# Fitting a nanobody to a rhodanese-like domain

The site on this rhodanese-like domain-containing protein, from a Candidatus Woesearchaeota archaeon, posed a problem of mixed chemistry. Hydrophobic side chains lay among lysines, glutamates and exposed loop backbone, so a binder had to cover nonpolar surface while leaving the neighbouring polar groups with partners or with water.

Target sequence: MITKINVQEAKDLILKNKSKSDFVILDVRTMEEYNEEHIPSALNIDIRRDDFDEEIAKLNRKKTYLVHCHSGQRSSRAVELMEEWGFTKLYNVVGLLFGH

Starting nanobody (VHH): QVQLVESGGGSVQAGGSLRLSCAASGNISSNYAVGWFRQAPGKEREGVAALFPSLDLPYYADSVKGRFTVSLDNAKNTVYLQMNSLKPEDTALYYCAARKRPTNLRFEEEEEYNYWGQGTQVTVSA

The two are predicted to dock like this:
């Protein structure tokens, strides 16, 4: 199931789940964007890389994933692919999480 | 390297307010976590409030939630702790701390912080 959430809902979930090992923040931006600034502890898997499906395949499909990018376009595509590949607990962040 | 200097401590009666300031020697607006800690006599130092400015993401300990507010003034490189409805139990030495590029979201834990101020005393009388 994919749940679309706005920026404030994403922040609330991040704080609520910050100590849970079965909650993963997934940043699907480029490595350069991630290195410039990112959510602490977020996992970076760039959706535009040729190995995106291989890297996603390594993840535990039973965990909950909060999936974000810059504004929501890449993360919307990412959660659709992940759901097709058997992921069941997906949050898609739509909006400017870093305010820009 | 960032240097932190706290100010704004003092004595106040219960129910009063104080605003603490933490002036940083450099830019702390991006990729920093900034936290406020306190240590009362005979107790361990505890996290009180923190801010991850990149997300405008505040954290508050349950004991201060609704009474304290953390904020950042980017132009002055200064973090504020507004303390309202103060109680005698809030009496402590208050420290400002910072970490560049935090590795996790447990901003209440002092182990994440590597820059520390020298502290400012807050005393709340009954």

Residues are numbered sequentially along each chain, without an antibody numbering scheme. Every structure and change in binding described here was predicted, and none was measured.

In the starting model, the binder's CDR2 loop placed Phe52 against target Pro40, Leu55 against Ile39, Leu97 and Phe98, and Leu57 against Lys11 and Leu15. From CDR3, Pro102 and Leu105 also met Pro40, Thr103 shared a backbone hydrogen bond with target Ser41, and Glu108 formed a salt bridge with target Lys18. Binder Asn31 and Arg101 hydrogen-bonded to the target backbone at Glu36 and Asn35, respectively. This design served as the current lead at the outset.

## Around target Lys18 and Ser41

Design 1 introduced Arg106Tyr in CDR3 and was about as likely to bind as the start, by the model. The arginine had only grazed target Lys18 and Ser19, whereas the tyrosine lay against both. Binder Leu105 meanwhile lost its contact with target Ile39, which may have offset the added packing. The substitution was not kept.

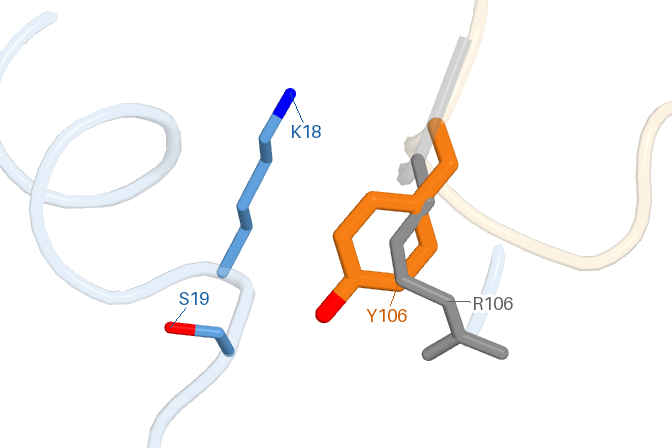
Arg106Tyr beside target Lys18 and Ser19, with the old side chain in gray, the new one in orange and target residues in blue. Each close-up shows one of several predicted models, with close polar atoms joined by dashes; the text follows the consensus of the predictions, so the two can differ.

Design 2 combined Asp56Glu in CDR2 with Thr103Leu in CDR3 and was expected to be a much weaker binder. Asp56 had scarcely reached target Lys11, while Thr103 had paired its backbone with target Ser41. The variant could not be placed reliably on the target and was dropped. A β-branched threonine may help hold that backbone extended, but the two substitutions were not tested separately.

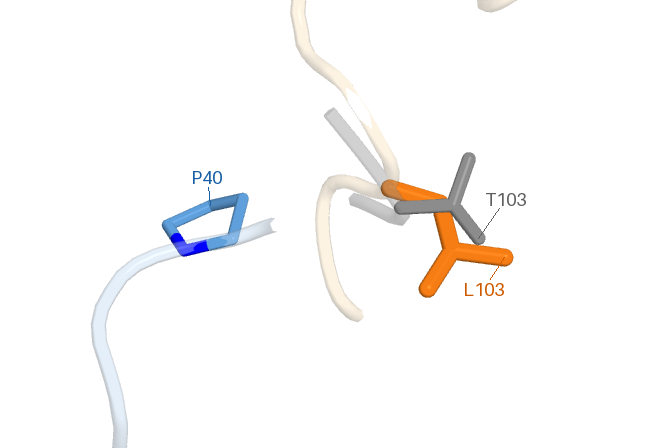
Thr103Leu near target Pro40, with the variant overlaid on the earlier design's pose.

## CDR2 at the hydrophobic patch and Lys18

Design 3 carried Leu55Ile and Tyr59Asp, both in CDR2, and was expected to be a stronger binder. It became the current lead. Ile55 kept the leucine's backbone hydrogen bond to target Lys11 and its packing against Ile39, Leu97 and Phe98. Where Tyr59 had only brushed target Lys18, Asp59 formed a salt bridge with it and also rested against Leu15.

Binder Glu108 gave up its own bridge to Lys18, and binder Asn31 and Leu105 lost packing against target Glu37 and Ile39, respectively. A well-placed carboxylate beside the lysine was a plausible source of the gain, although the isoleucine's shape could also have contributed.

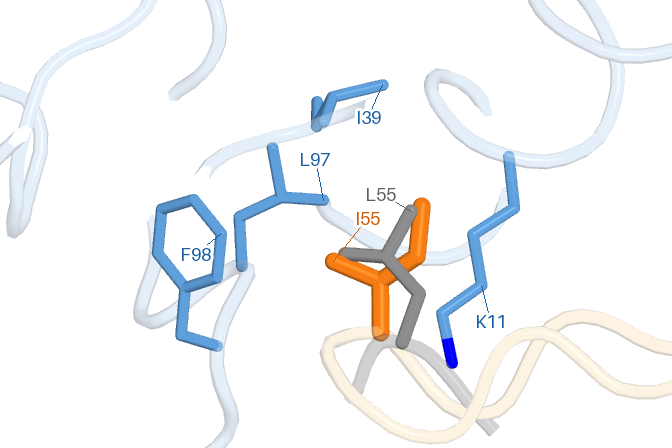
Leu55Ile among target Lys11, Ile39, Leu97 and Phe98.

With Ile55Gly and Asp59Ser, design 4 was far less likely to bind than the current lead, by the model. No dependable complex emerged, and both substitutions were discarded. Glycine had no side chain to cover target Ile39, Leu97 and Phe98, and serine had no charge to pair with Lys18. Either loss, or both, could have been responsible.

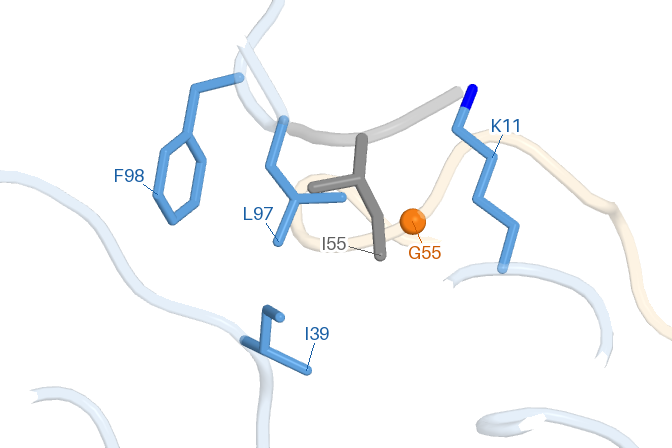
Ile55Gly superimposed on the earlier pose, with target Lys11, Ile39, Leu97 and Phe98.

## CDR3 between Lys18 and Pro40

Design 5, Leu105Ser in CDR3, was expected to be a far weaker binder and was set aside. In the current lead, the leucine lay against target Lys18 and Pro40; with serine, the binder's position became uncertain. A proline ring and the carbon chain of a lysine both offer nonpolar surface, which a short hydroxyl side chain probably covered poorly.

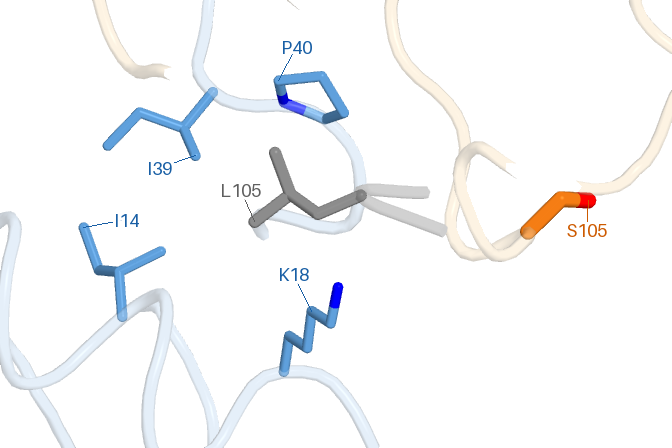
Leu105Ser overlaid on the earlier pose, with target Ile14, Lys18, Ile39 and Pro40.

Design 6 applied Arg106Tyr to the current lead, and the modelled likelihood of binding stayed about level. A glancing contact with target Ser19 became packing against both Lys18 and Ser19. This time nothing was lost elsewhere, which suggested that the extra packing was itself worth little. Arg106 stayed.

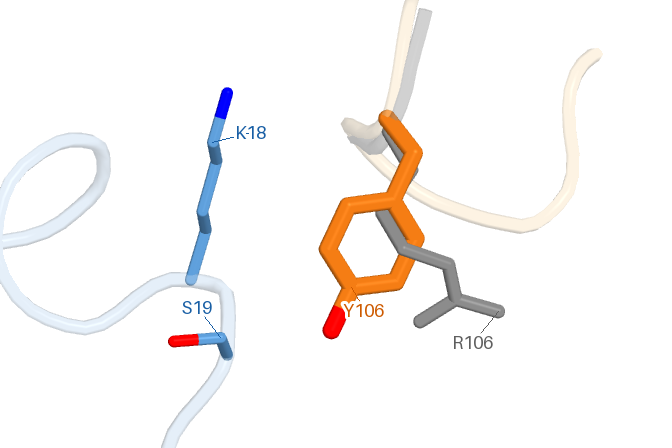
Arg106Tyr next to target Lys18 and Ser19.

## The Glu37 to Pro40 loop and Phe98

Design 7 made the CDR2 substitution Ser54Gly and was expected to be neither a stronger nor a weaker binder. The serine had skimmed target Glu37, His38, Leu97 and Phe98, and glycine remained in marginal contact with Glu37 and Phe98 only. The serine side chain apparently brought little net benefit. The current lead was unchanged.

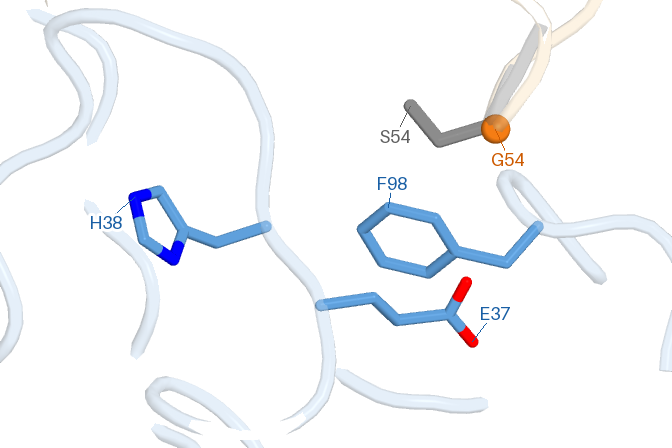
Ser54Gly near target Glu37, His38 and Phe98.

Pro102Tyr in CDR3 made design 8 much less likely to bind, by the model, and was not retained. Tyrosine still lay against target Pro40, as proline had, and binder Thr103 gained a backbone hydrogen bond to target Ser41. However, binder Asn31 lost its bond to the backbone of target Glu36. The larger residue, lacking proline's backbone constraint, may have shifted how the loops sat on the target.

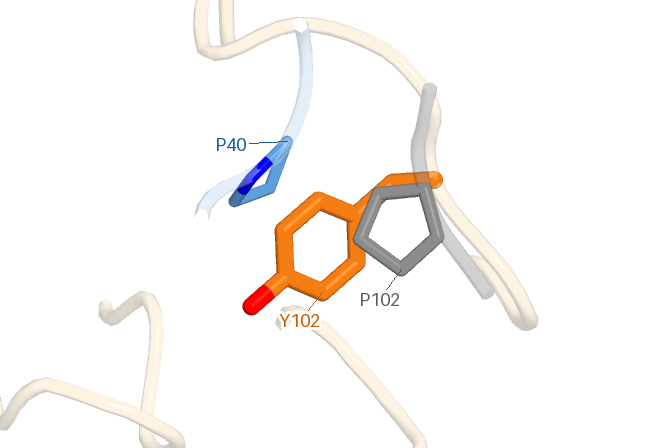
Pro102Tyr beside target Pro40.

Design 9 carried Phe52Pro in CDR2 and was expected to be a much weaker binder. The phenyl ring had rested on target Pro40, a generally favorable pairing of aromatic and proline rings, and the variant had no trustworthy bound arrangement. Proline removed that ring along with a backbone NH, so lost packing and a distorted CDR2 were both possible causes. Phe52 was kept.

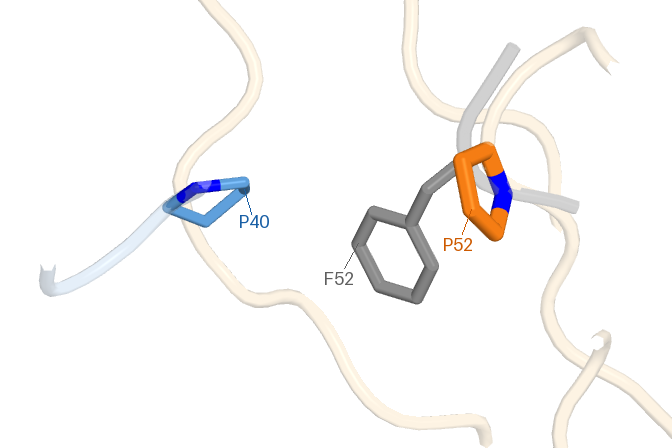
Phe52Pro and target Pro40, with the variant placed on the earlier pose.

Design 10 carried Ser54Ala in CDR2 and was more likely to bind, by the model. In place of the serine's several faint contacts, alanine packed against target Phe98. Since glycine had made no difference here, removing the hydroxyl seemed insufficient, and the gain more probably came from presenting a methyl group to the aromatic ring. This design became the current lead, holding Ala54 along with Ile55 and Asp59.

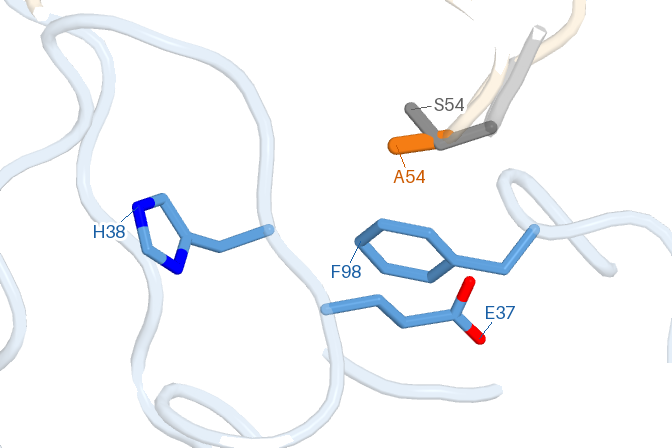
Ser54Ala with target Glu37, His38 and Phe98.

## The edge at Ser19

Design 11 tried Arg106Tyr alongside Ala54 and was expected to bind about as strongly as the current lead. Tyrosine again turned light contacts with target Lys18 and Ser19 into packing, and again was not adopted. In three backgrounds, closer contact at this edge had brought no predicted advantage.

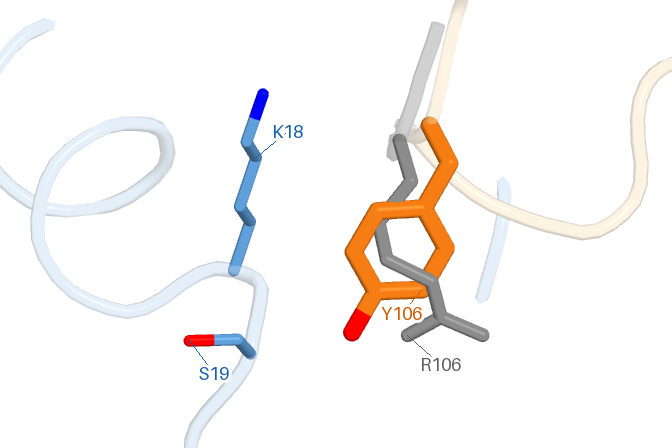
Arg106Tyr alongside target Lys18 and Ser19.

## The hydrophobic patch and its flanking loops

Design 12, with Ile55Lys, was far less likely to bind, by the model. The isoleucine had sat against target Ile39, Leu97 and Phe98, and the lysine variant found no convincing placement. Burying a charge among those side chains would be costly, and nearby target Lys11 might have added repulsion. Ile55 remained.

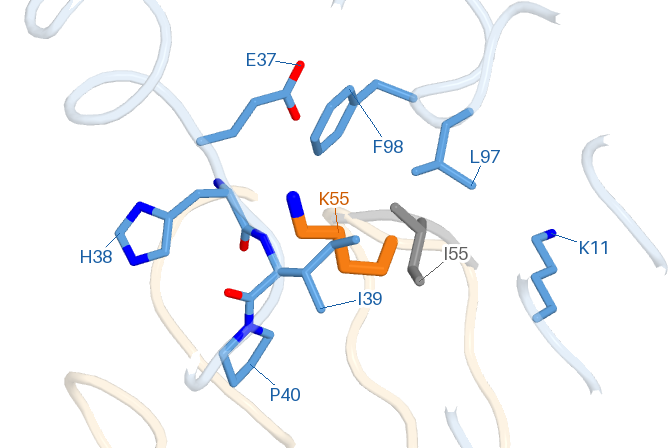
Ile55Lys overlaid on the earlier pose, with target Lys11, Glu37, His38, Ile39, Pro40, Leu97 and Phe98.

Design 13 paired Ser30Asn in CDR1 with Ile55Leu and was expected to be a weaker binder, so neither was carried forward. Ser30 had lightly touched target Glu36 and Glu37, while Asn30 grazed only Glu37. Leucine met the same target residues as isoleucine, but neighbouring binder Asp56 lost a backbone hydrogen bond to target Lys11. Together with design 3, this suggested that β-branching at position 55 helped set the CDR2 backbone, although both comparisons included a second substitution.

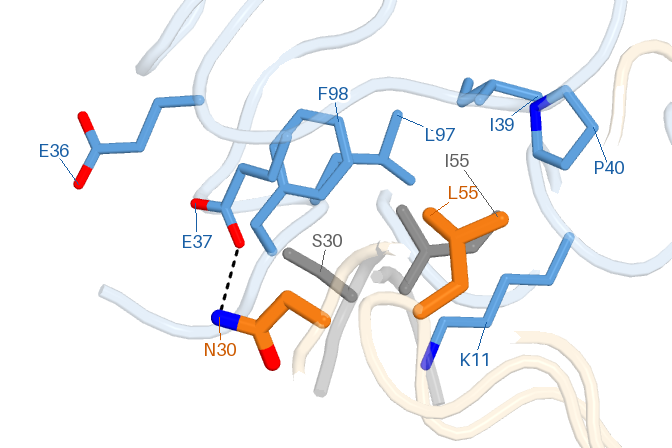
Ile55Leu and Ser30Asn with target Lys11, Glu36, Glu37, Ile39, Pro40, Leu97 and Phe98.

Ala54Ile and Ile55Trp together gave design 14, which was expected to be a far weaker binder and was discarded. Ala54 and Ile55 had shared target Phe98, with Ile55 also covering Ile39 and Leu97. With both enlarged, the model could not settle on a complex. Crowding was a reasonable inference, but it could not be assigned to either position alone.

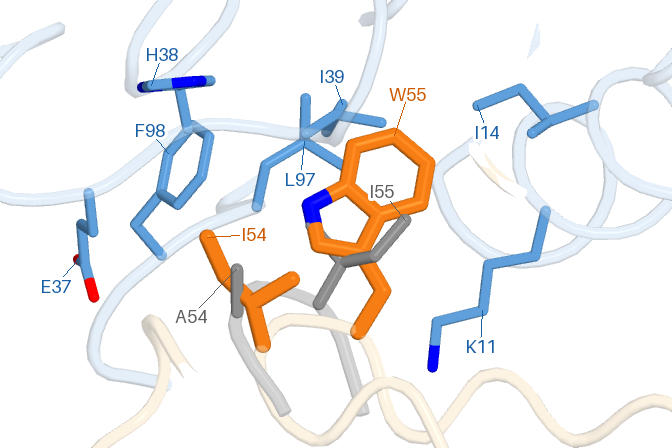
Ile55Trp and Ala54Ile superimposed on the earlier pose, with target Lys11, Ile14, Glu37, His38, Ile39, Leu97 and Phe98.

Design 15 combined Phe52Leu with Ile55Trp and was much less likely to bind, by the model. Leu52 still met target Pro40. Trp55 kept the backbone bond to target Lys11 and the packing against Ile39 and Phe98, but exchanged Leu97 for Ile14 and Pro40. Binder Asn31 and Thr103 gained backbone hydrogen bonds to target Glu37 and Ser41, respectively, and binder Ala54 came to rest against Glu37.

These contacts did not explain so large a decline. A poorer fit of the indole or the loss of the aromatic ring at position 52 might have mattered. The current lead stood.

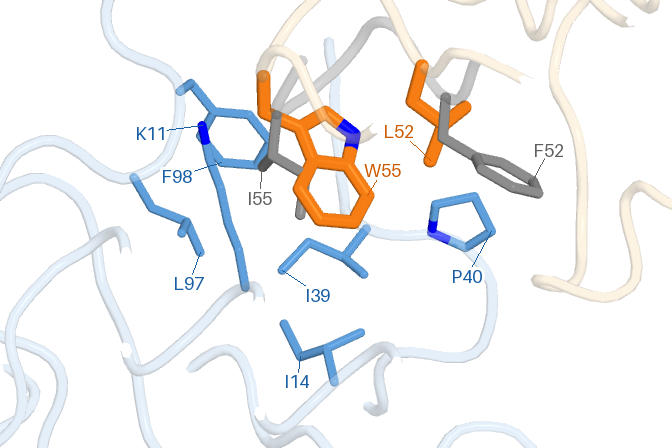
Ile55Trp and Phe52Leu among target Lys11, Ile14, Ile39, Pro40, Leu97 and Phe98.

Design 16 introduced Ser30Tyr and Pro102Leu and was expected to be a much weaker binder. Tyr30 packed against target His100 in place of the serine's faint contacts with Glu36 and Glu37, while Leu102 kept the proline's contact with target Pro40. The contacts offered no clear cause. Design 8 made the loss of Pro102 a suspect, without clearing Tyr30, and neither substitution was kept.

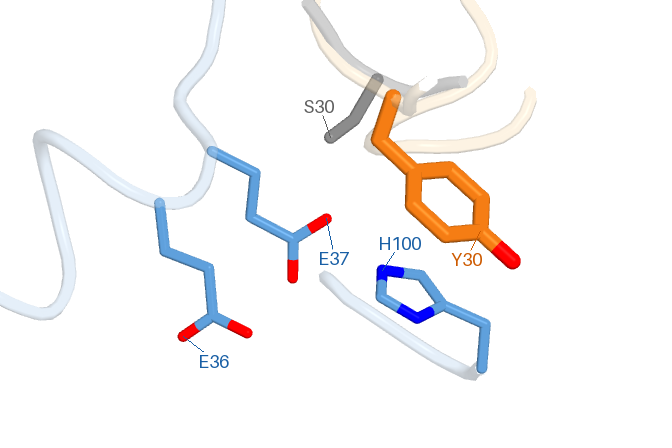
Ser30Tyr with target Glu36, Glu37 and His100.

## The base of CDR3

With Arg99Ala, design 17 was expected to be a stronger binder, and it became the current lead. Neither arginine nor alanine at this position near the start of CDR3 made a persistent contact with the target. Binder Arg101, however, regained the hydrogen bond to the backbone of target Asn35 seen in the starting model. The benefit was probably indirect, with removal of a long, charged side chain letting the loop sit more favorably.

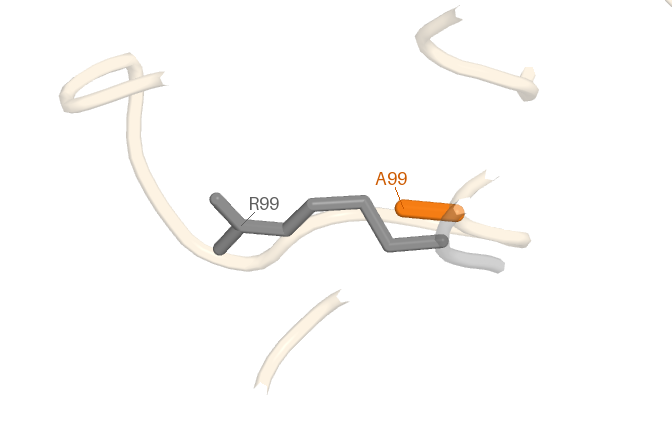
Arg99Ala, with no target residue near enough to be drawn.

## The helix bearing Lys11 and Leu15

Design 18 made the CDR2 substitution Leu57Ser and was far less likely to bind, by the model. Leucine had lain against target Lys11 and Leu15, and the serine variant could not be positioned with any certainty. Serine was presumably too short and polar to cover this face of the helix. Leu57 was retained.

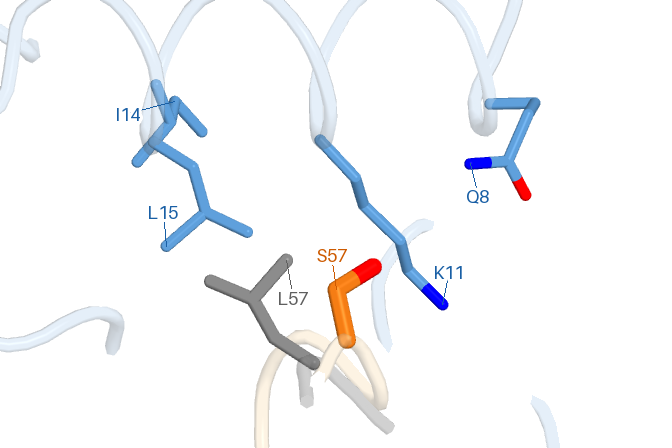
Leu57Ser overlaid on the earlier pose, with target Gln8, Lys11, Ile14 and Leu15.

## The whole interface

Design 17 was the best overall. It carried Ser54Ala, Leu55Ile, Tyr59Asp and Arg99Ala, and was expected to be a much stronger binder than the start.

Its sequence: QVQLVESGGGSVQAGGSLRLSCAASGNISSNYAVGWFRQAPGKEREGVAALFPAIDLPDYADSVKGRFTVSLDNAKNTVYLQMNSLKPEDTALYYCAAAKRPTNLRFEEEEEYNYWGQGTQVTVSA

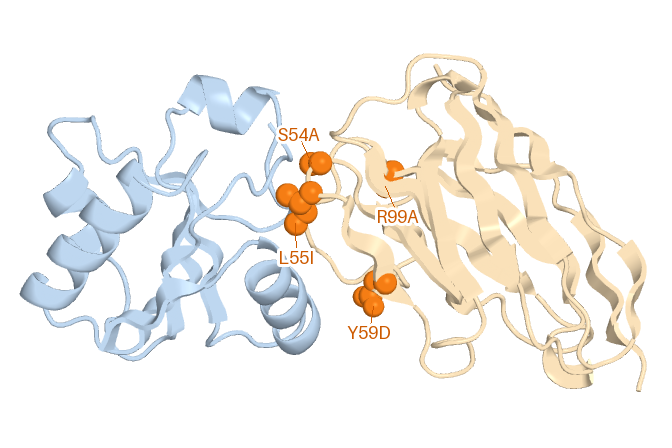
The final complex, with the target in pale blue, the binder in pale orange and the side chains that differ from the start as orange spheres.

Its interface was modelled with confidence. The backbones of binder Ile55 and Asp56 hydrogen-bonded to target Lys11, and both Asp59 and Glu108 formed salt bridges with target Lys18. Binder Ser30, Asn31, Arg101 and Thr103 supplied hydrogen bonds to target Glu37, Glu36, Asn35 and Ser41, respectively.

For this target, the predictions favored a closely fitted hydrophobic CDR2: an aromatic ring at binder position 52 against Pro40, a methyl group at 54 against Phe98, a medium aliphatic side chain at 55 against Ile39, Leu97 and Phe98, and leucine at 57 along the helix. Isoleucine at 55 and a carboxylate at 59 facing Lys18 were favored as a pair. In CDR3, they favored Pro102 and Leu105 around target Pro40, probably threonine at 103, and alanine over arginine at 99.

The predictions went against serine in place of the leucines at 57 and 105, lysine at 55, proline at 52 and tyrosine at 102. Glycine or tryptophan at 55 also fared poorly, though only tested with other substitutions. Tyrosine at 106 added contact without predicted benefit, so the model favored side chains matched in size and polarity to the hydrophobic patch over extra bulk at its edge.